The binder, an antibody Fv, covered a loop-rich surface of a Planctomycetota ribonuclease H, where exposed prolines lay between a polar loop and a lysine-rich stretch, with helices at the edges. Every structure and binding outcome here was computed, and none was measured.

Target: MPKPDFKLFTDGGASPNPGPGGWAFILASADGQMSEHFGGEPDSTNNRMEMTAVIRGFEAALAASEGGKPALELIADSKYVLQGLQDWMPGWKKRGWMKAGKPAKPVLNVDLWKQLDVLSQQLDLTFTWVRGHTGHLGNERCDELVKDGIRSVGGTVASER

Starting design: VH: QVQLVESGPEMRKPGESLKISCKTSGYTFTDFWIAWVRQLPGKGLQWMGIIFPGQGYTRYHPSVQGHVTMSTDSSLTTAYLQWSSLKASDTGIYYCARINVDDDDDPEIDSWGQGTLVTVSS VL: DIQLTQSPDSLAVSLGERATINCKSSQSLDPGGEGGNFLAWYQHKSGQPPKLLFFWATIRASGVSDRFSGSGSGTDFTLTIDNLQAEDVALYYCQHRTNTRYNFGQGTKLEIK

Predicted complex (target, then binder):
């Protein structure tokens, strides 16, 4: 029965992008405990905030686990983070964190990718991509918390019209 | 095609007000940052600030904070730089520029206005 | 905030020879980190807007002659112009940018000797 020990919902963004950023995660354990976390950074990007949410969520899951290699389902709407974790990092690591191409460009956010690499090796991960703004309660709650993160660092989010 | 067209040369005396403009075309105005960059005589290029149209989010270089105001009018697709009280040391060339942010969130200035000469002297 | 110091402030170089312009940052510029990753070089000729020469310290912008090269990392960066031509007379700037800040060096004036 492939039930994870944790479900992790993440979201992040900057408004404007680049600019004031917010990140959030919701961690749900198999025993029904849930926690919500968010934060902000004044000079960031959409992609950095998405990655930060996952990093903080992975750390929270590891701190809450009783050891071993906990099973974690990551649920996110960031193709950048999910494709990086699933597909891109092996090639980047081989090339010393340079993208393929001509001219070769440095991989951005290497500091965060290295943290994700270390953390992901401690987890038994499965990945679920969700389309943002589609009524997934965990994703929609994270979106609200991200807005709080952005406001906490002086950002302005799009208002209701 | 992306264009940024700045207002023409200005001559003023110290203490006078001034508002210069940067009319944009060829793109969605509210999707891109606008930067202001100046060149002062005997000094190099200096970024003055950036503004995100619509939201009005700004960040000023500390040397001009409180001295200038950036603003936009989205209906006119125009960015503005404004002084309430010019100083002789404001004499210089003022450029507007568009900042493009790619899919990797990597910002780059990709278009420039032609520059506005501002001369402030008695 | 990161300070960029160029050297020299001005130089004169004979046609066909090499010009070398240095830029030093007050903090290490790590291409993989947040907010301090980007060093660019600009050429600024009188009556024209600035022109991008290099970004990420070493990557040549489109349309820039292969006589120009960018090098360096950490705190020390160099723009080199080989086989100097009359059209290269300009001011040259290094620039560090973050997500929301675009700091220039003080500039280097290049003239023909």
């Amino acid at each position: 029965m492939p039930k994870p020990d944790f479900k992790l919902f993440t979201d992040g963004g900057a408004s404007p992008n680049p600019g004031p950023g917010g990140w959030a995660f919701i961690l749900a354990s198999a025993d029904g405990q849930m926690s919500e976390h968010f934060g902000g950074e004044p000079d960031s990007t959409n992609n950095r905030m998405e990655m930060t949410a996952v990093i903080r969520g992975f750390e929270a899951a590891l701190a809450a686990s009783e050891g071993g290699k906990p099973a974690l389902e990551l649920i996110a709407d960031s193709k950048y983070v999910l494709q990086g974790l699933q597909d891109w990092m092996p090639g980047w690591k081989k090339r010393g964190w340079m993208k393929a191409g001509k001219p070769a460009k440095p991989v951005l956010n290497v500091d965060l990718w290295k943290q994700l690499d270390v953390l992901s090796q401690q987890l038994d991960l499965t990945f679920t991509w969700v389309r943002g703004h589609t009524g997934h309660l965990g994703n929609e709650r994270c979106d609200e918390l991200v807005k709080d993160g952005i406001r906490s660092v002086g950002g302005t989010v799009a208002s209701e019209r | 095609q992306v264009q940024l067209v700045e207002s023409g040369p200005e001559m003023r005396k110290p203490g006078e007000s001034l508002k210069i403009s940067c009319k944009t075309s060829g793109y969605t105005f509210t999707d891109f940052w606008i930067a202001w960059v100046r060149q002062l005589p005997g000094k190099g290029l200096q970024w003055m600030g950036i503004i995100f149209p619509g939201q009005g989010y700004t960040r000023y270089h500390p040397s001009v904070q409180g001295h200038v105001t950036m603003s936009t009018d989205s209906s006119l697709t125009t960015a503005y730089l404004q002084w309430s009280s010019l100083k002789a040391s404001d004499t210089g060339i003022y450029y507007c520029a568009r900042i493009n942010v790619d899919d990797d969130d990597d910002p780059e200035i990709d278009s420039w206005g032609q520059g506005t000469l501002v001369t402030v002297s008695s | 905030d990161i300070q960029l110091t160029q050297s020299p402030d001005s130089l004169a170089v004979s046609l066909g020879e090499r010009a070398t312009i240095n830029c030093k940052s007050s903090q290490s510029l790590d291409p993989g980190g947040e907010g301090g990753n980007f060093l660019a070089w600009y050429q600024h000729k009188s009556g024209q807007p600035p022109k991008l020469l290099f970004f990420w310290a070493t990557i040549r912008a489109s349309g820039v002659s292969d006589r120009f090269s960018g090098s360096g990392s950490g705190t020390d960066f160099t723009l080199t112009i080989d086989n100097l031509q009359a059209e290269d007379v300009a001011l040259y700037y290094c620039q560090h940018r973050t997500n929301t800040r675009y700091n220039f060096g003080q500039g280097t004036k290049l003239e023909i000797k």

H: and L: mark the binder's heavy and light chains, and target residues have no prefix. Numbering is sequential along each chain and follows no antibody scheme.

The first step was L:F38->W + L:W56->K. L:F38 in CDR-L1 had no stable contact, while L:W56 in CDR-L2 lay against P106 and L108. The predicted binding outlook was strongly negative, and no reliable complex emerged. Lysine may have suited that hydrophobic patch poorly, although the added tryptophan could also have interfered.

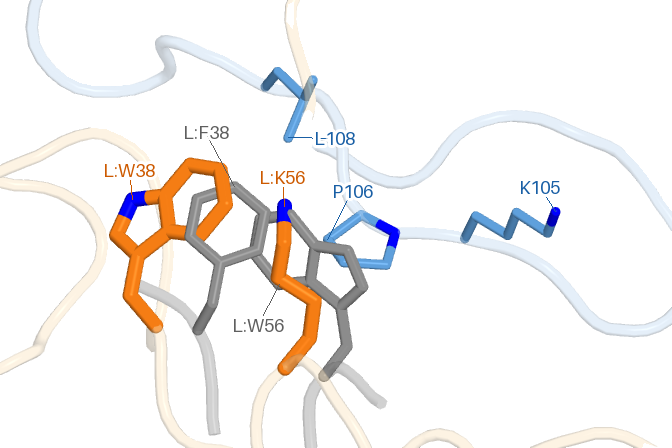
L:F38->W + L:W56->K near K105, P106 and L108, with old side chains gray, new ones orange and target residues blue. Throughout, dashed lines are the polar contacts of just the one model drawn; the text follows the consensus of the predictions, so the two can differ.

H:D105->N altered a CDR-H3 aspartate that hydrogen-bonded to N17, T45, N46 and N47. With this substitution, predicted affinity fell. Asparagine still touched T45 and N47 but kept hydrogen bonds only to N47. The two side chains are similar in shape, so the lost charge probably mattered.

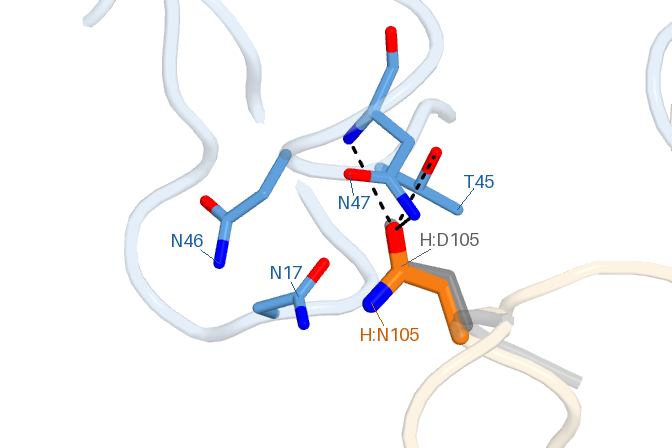
H:D105->N beside N17, T45, N46 and N47.

H:D104->G + L:T100->D replaced a CDR-H3 aspartate that paired with K99 and touched L108, and a CDR-L3 threonine hydrogen-bonded to D43. Relative to the current lead, the modelled association was far weaker, with no dependable placement. Repulsion from D43 or a looser CDR-H3 could have been responsible.

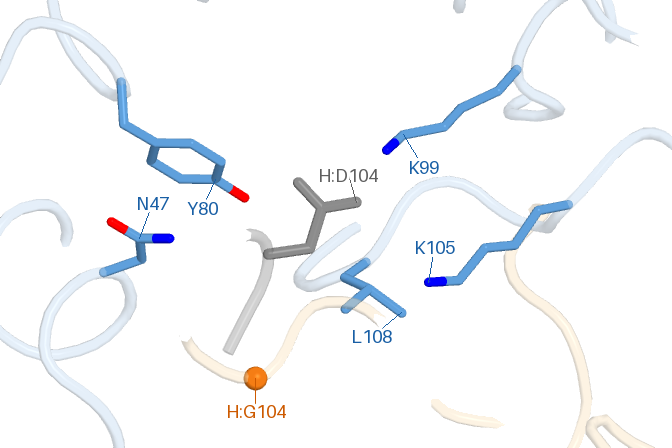
H:D104->G, laid onto the earlier design's pose, near K99, K105 and L108.

Next came H:D106->E + L:T98->Y. H:D106 formed a salt bridge with K105 and touched L108, while L:T98 in CDR-L3 had no lasting contact. The computed outlook was positive, and this became the current lead. The glutamate only grazed L108, and the tyrosine brushed D43 and R48. H:R59 and L:T100 engaged D43 more closely, perhaps outweighing the lost salt bridge, but neither substitution could be credited alone.

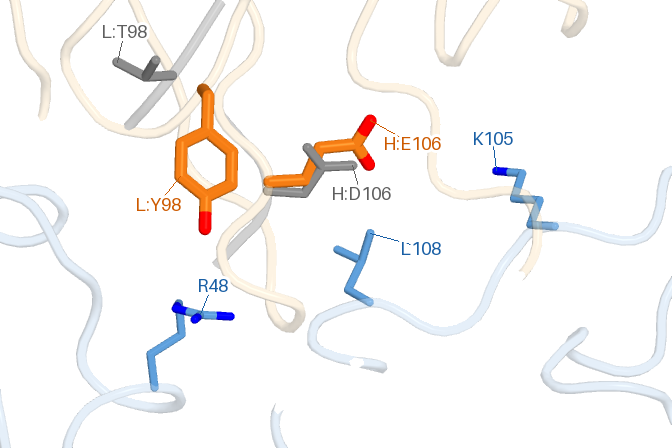
H:D106->E + L:T98->Y with R48, K105 and L108.

H:F52->Q changed a CDR-H2 ring that rested on P16. Affinity was then expected to drop sharply, and the binder found no convincing position. Aromatic rings stack well against proline, which a flexible, polar amide probably could not reproduce.

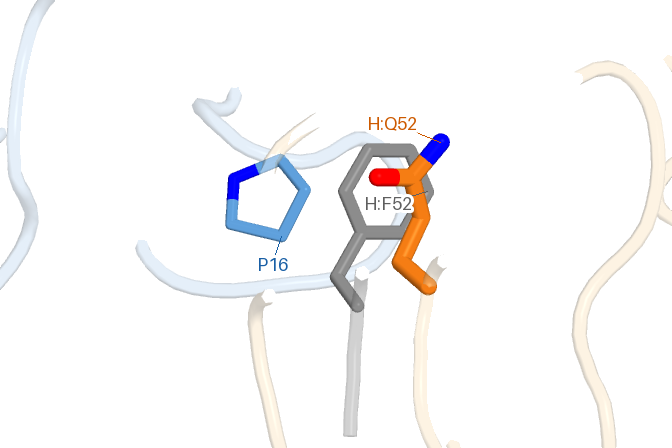
H:F52->Q beside P16.

H:D105->S returned to the aspartate bonded to N17, T45 and N47. Against the current lead, it greatly weakened the predicted association and left the docking uncertain. Serine gave up both charge and reach, either of which may have hurt.

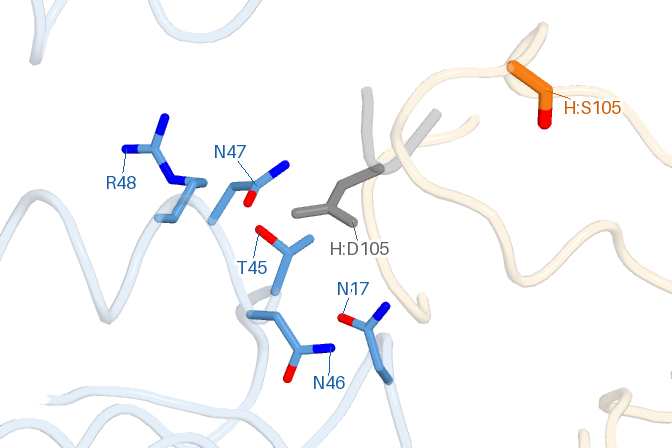
H:D105->S, laid onto the earlier design's pose, near N17, T45, N47 and R48.

In L:F38->H + L:N99->L, the phenylalanine had no stable partner, while the CDR-L3 asparagine touched P18, D43 and S44 and hydrogen-bonded to the D43 backbone. The predicted outlook was favorable, and both were carried forward. Histidine skimmed L108, and leucine lay against D43 and S44. Nonpolar packing may have compensated for the hydrogen bond, though the contacts did not clearly explain the gain.

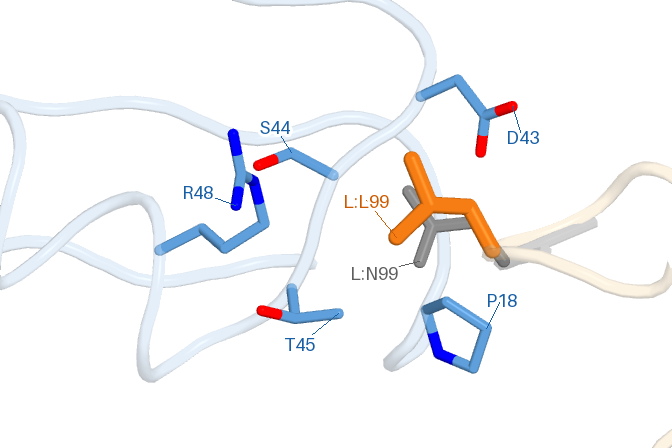
L:N99->L with P18, D43 and S44.

H:D105->K + L:W56->E replaced the aspartate at N17, T45 and N47 and the tryptophan over P106 and L108. Under this pair, computed affinity decreased. Lysine only brushed L108, glutamate scarcely reached P106, and H:D104 lost its salt bridge to K99. Charge reversal and lost hydrophobic cover were both plausible causes.

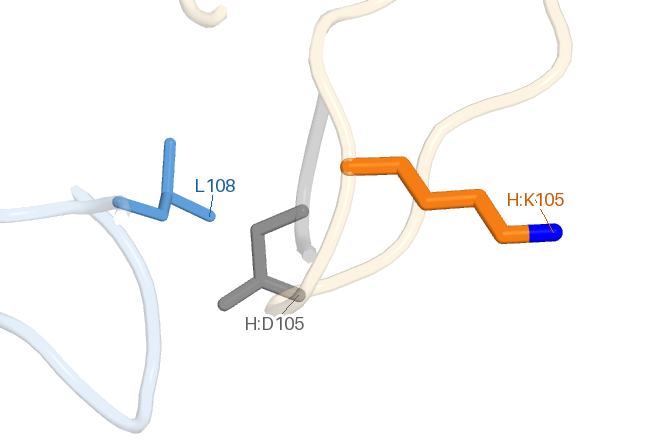
H:D105->K near L108, with the old binder laid onto the new pose.

H:D104->S removed the acid that paired with K99 and leaned on L108. Compared with the current lead, the modelled association was about the same, and the substitution was not kept. Serine made only glancing contact with either residue, so the salt bridge appeared dispensable. Its loss alone was therefore an unlikely explanation for the earlier result with glycine.

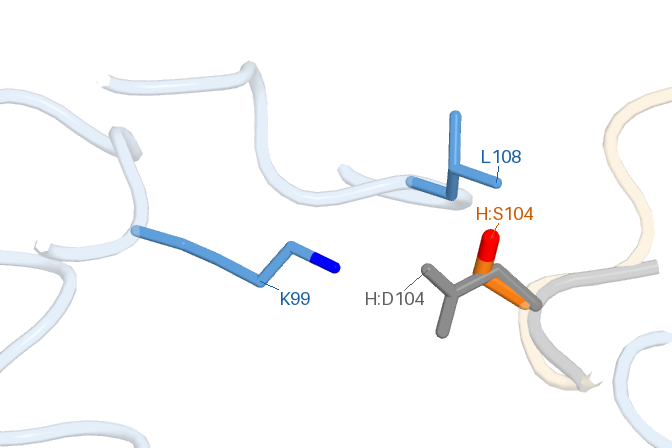
H:D104->S beside K99 and L108.

H:Y57->F + L:G32->Y changed a CDR-H2 tyrosine lying on P16 and P20 and a CDR-L1 glycine whose backbone hydrogen-bonded to K114. The binding outlook was predicted to be negative, so the lead stood. Phenylalanine kept both prolines, whereas the new tyrosine pressed against D111 without the K114 bond. That cast suspicion on the glycine replacement without isolating it.

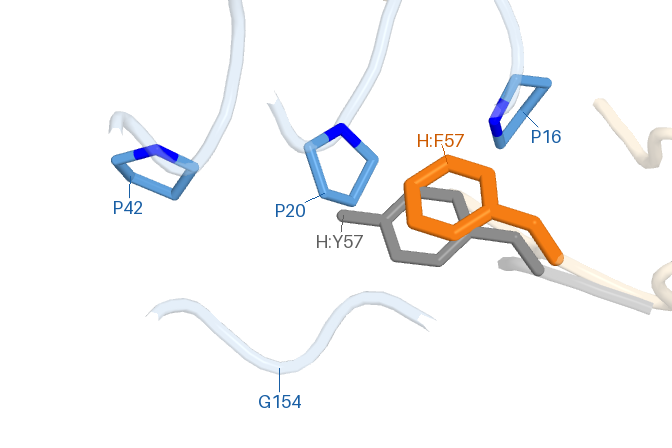
H:Y57->F with P16 and P20.

H:F52->V + L:W56->L exchanged the aromatics on P16 and on P106 and L108 for aliphatic residues. With both in place, expected affinity declined. Valine still met P16, but leucine left its patch and only grazed K105, while polar links to S15 and K99 disappeared. Smaller hydrophobic side chains apparently could not replace both broad rings.

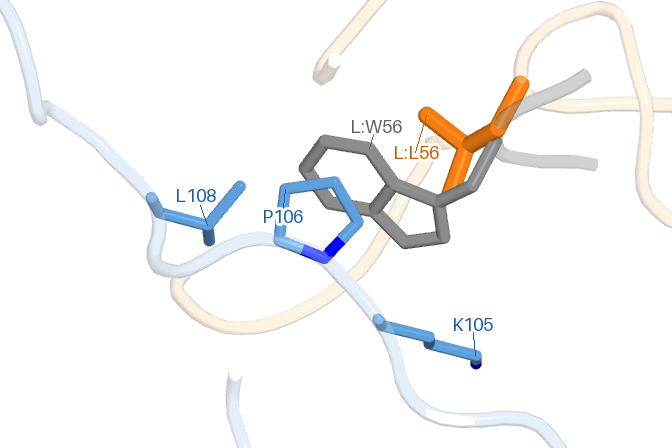
L:W56->L near K105, P106 and L108.

H:D110->Y + L:L99->G involved a CDR-H3 aspartate with no stable target contact and the leucine against D43 and S44. Relative to the current lead, the computed association was much weaker. Tyrosine found no partner, glycine hardly touched P18 and D43, and H:Q55 and H:V101 lost their packing against P16 and P18, respectively. Lost bulk in CDR-L3 or a reshaped CDR-H3 may have been responsible.

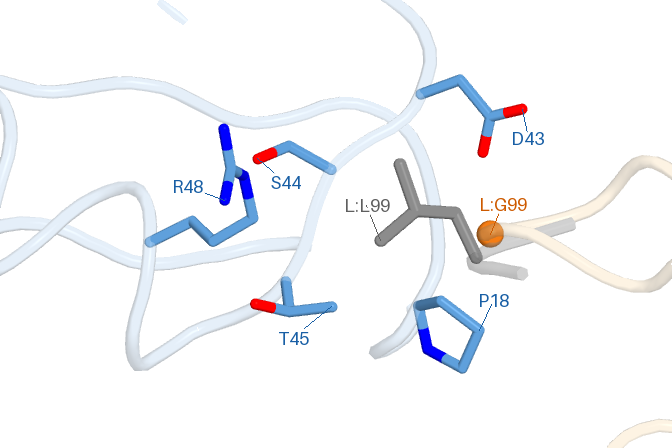
L:L99->G near P18, D43 and S44.

H:D105->E lengthened the acid that hydrogen-bonded to N17, T45 and N47. The modelled outlook was positive, and this became the current lead. Glutamate held no persistent contact, although L:Y98 gained a hydrogen bond to R48. The contacts explained little, but alongside the asparagine and serine results, this suggested that negative charge mattered more than those particular hydrogen bonds.

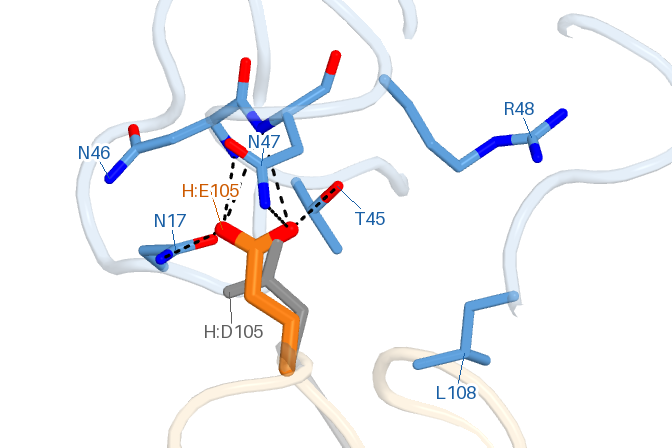
H:D105->E near N17, T45, N47 and R48.

H:V101->Y + H:E105->Y replaced the CDR-H3 valine on P18 and the glutamate that had no fixed partner. Given these substitutions, predicted affinity fell steeply. H:Y101 stayed on P18, and H:Y105 hydrogen-bonded to N17 and touched T45, but H:W33 lost P18 while L:F55 and L:I59 lost K105. The rings may have displaced their neighbors, and the negative charge was gone too.

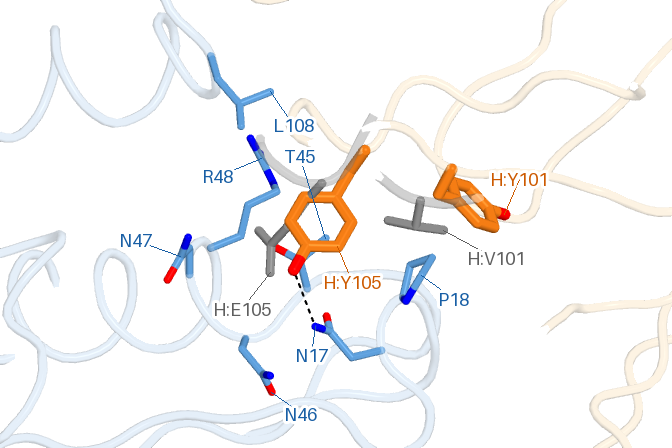
H:V101->Y + H:E105->Y with N17, P18 and T45.

L:G32->H added a side chain where the backbone bonded to K114. Set against the current lead, it weakened the modelled association greatly. Histidine hydrogen-bonded to D111, but the K114 bond vanished, along with contacts from L:P31 to D111, L:E34 to W97 and L:Y98 to R48. As the tyrosine variant had hinted, this loop probably needed glycine's small size or backbone freedom.

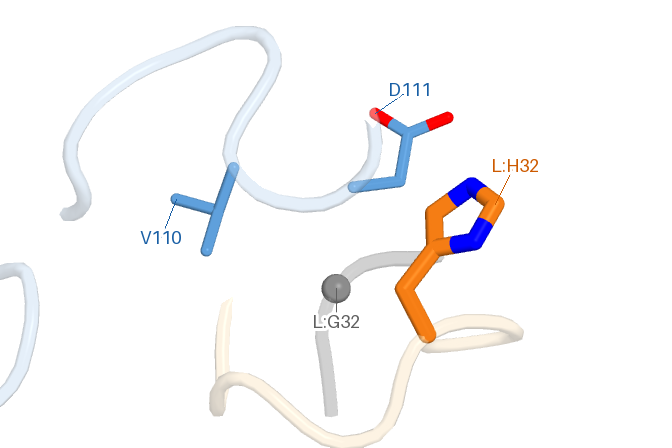
L:G32->H beside V110 and D111.

L:T100->K altered the threonine that touched P18 and hydrogen-bonded to D43 through both side chain and backbone. The predicted outlook was strongly negative, and no trustworthy complex formed. Although lysine could in principle pair with D43, the site probably required threonine's compact fit, consistent with the earlier aspartate variant.

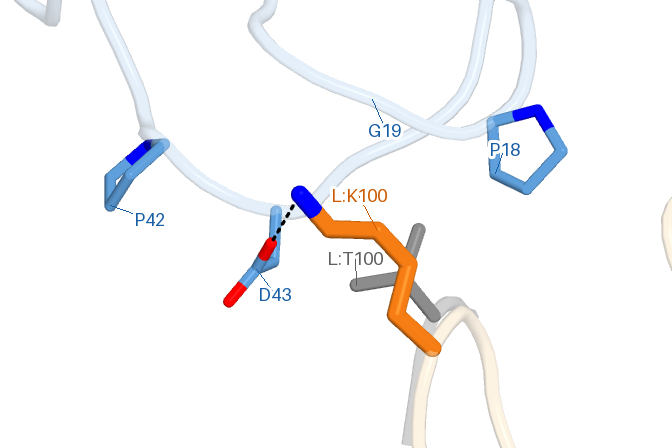
L:T100->K near P18 and D43.

The best design carried H:D105->E + H:D106->E + L:F38->H + L:T98->Y + L:N99->L. It had a confidently modelled interface and was predicted to bind far better than the start.

Final design: VH: QVQLVESGPEMRKPGESLKISCKTSGYTFTDFWIAWVRQLPGKGLQWMGIIFPGQGYTRYHPSVQGHVTMSTDSSLTTAYLQWSSLKASDTGIYYCARINVDDDEEPEIDSWGQGTLVTVSS VL: DIQLTQSPDSLAVSLGERATINCKSSQSLDPGGEGGNHLAWYQHKSGQPPKLLFFWATIRASGVSDRFSGSGSGTDFTLTIDNLQAEDVALYYCQHRYLTRYNFGQGTKLEIK

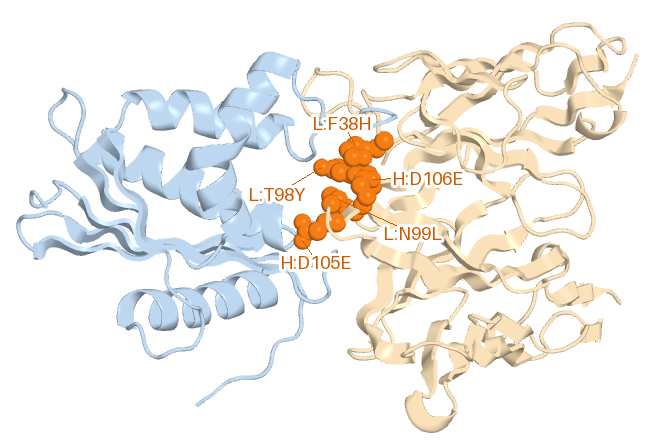
The final complex, with the target pale blue, the binder pale orange and side chains that differ from the start as orange spheres.

Overall, the predictions favored aromatic cover for the target's prolines: H:F52 at P16, supported by H:W33 and H:Y57, and L:W56 at P106 and L108, though the latter was only changed in pairs. Around D43, they favored compact, hydroxyl-bearing L:T100 and the packing of L:L99, flanked by the untested salt bridges of H:R59 and L:R101, with L:Y98 reaching R48. They preferred an acid at H:105, especially glutamate, and glycine at L:32 near K114, while the salt bridge from H:D104 was optional. They argued against shrinking the aromatics or making them polar, removing the negative charge at H:105, placing a charge at L:100, or adding bulk at L:32, even where the new side chain gained a contact of its own.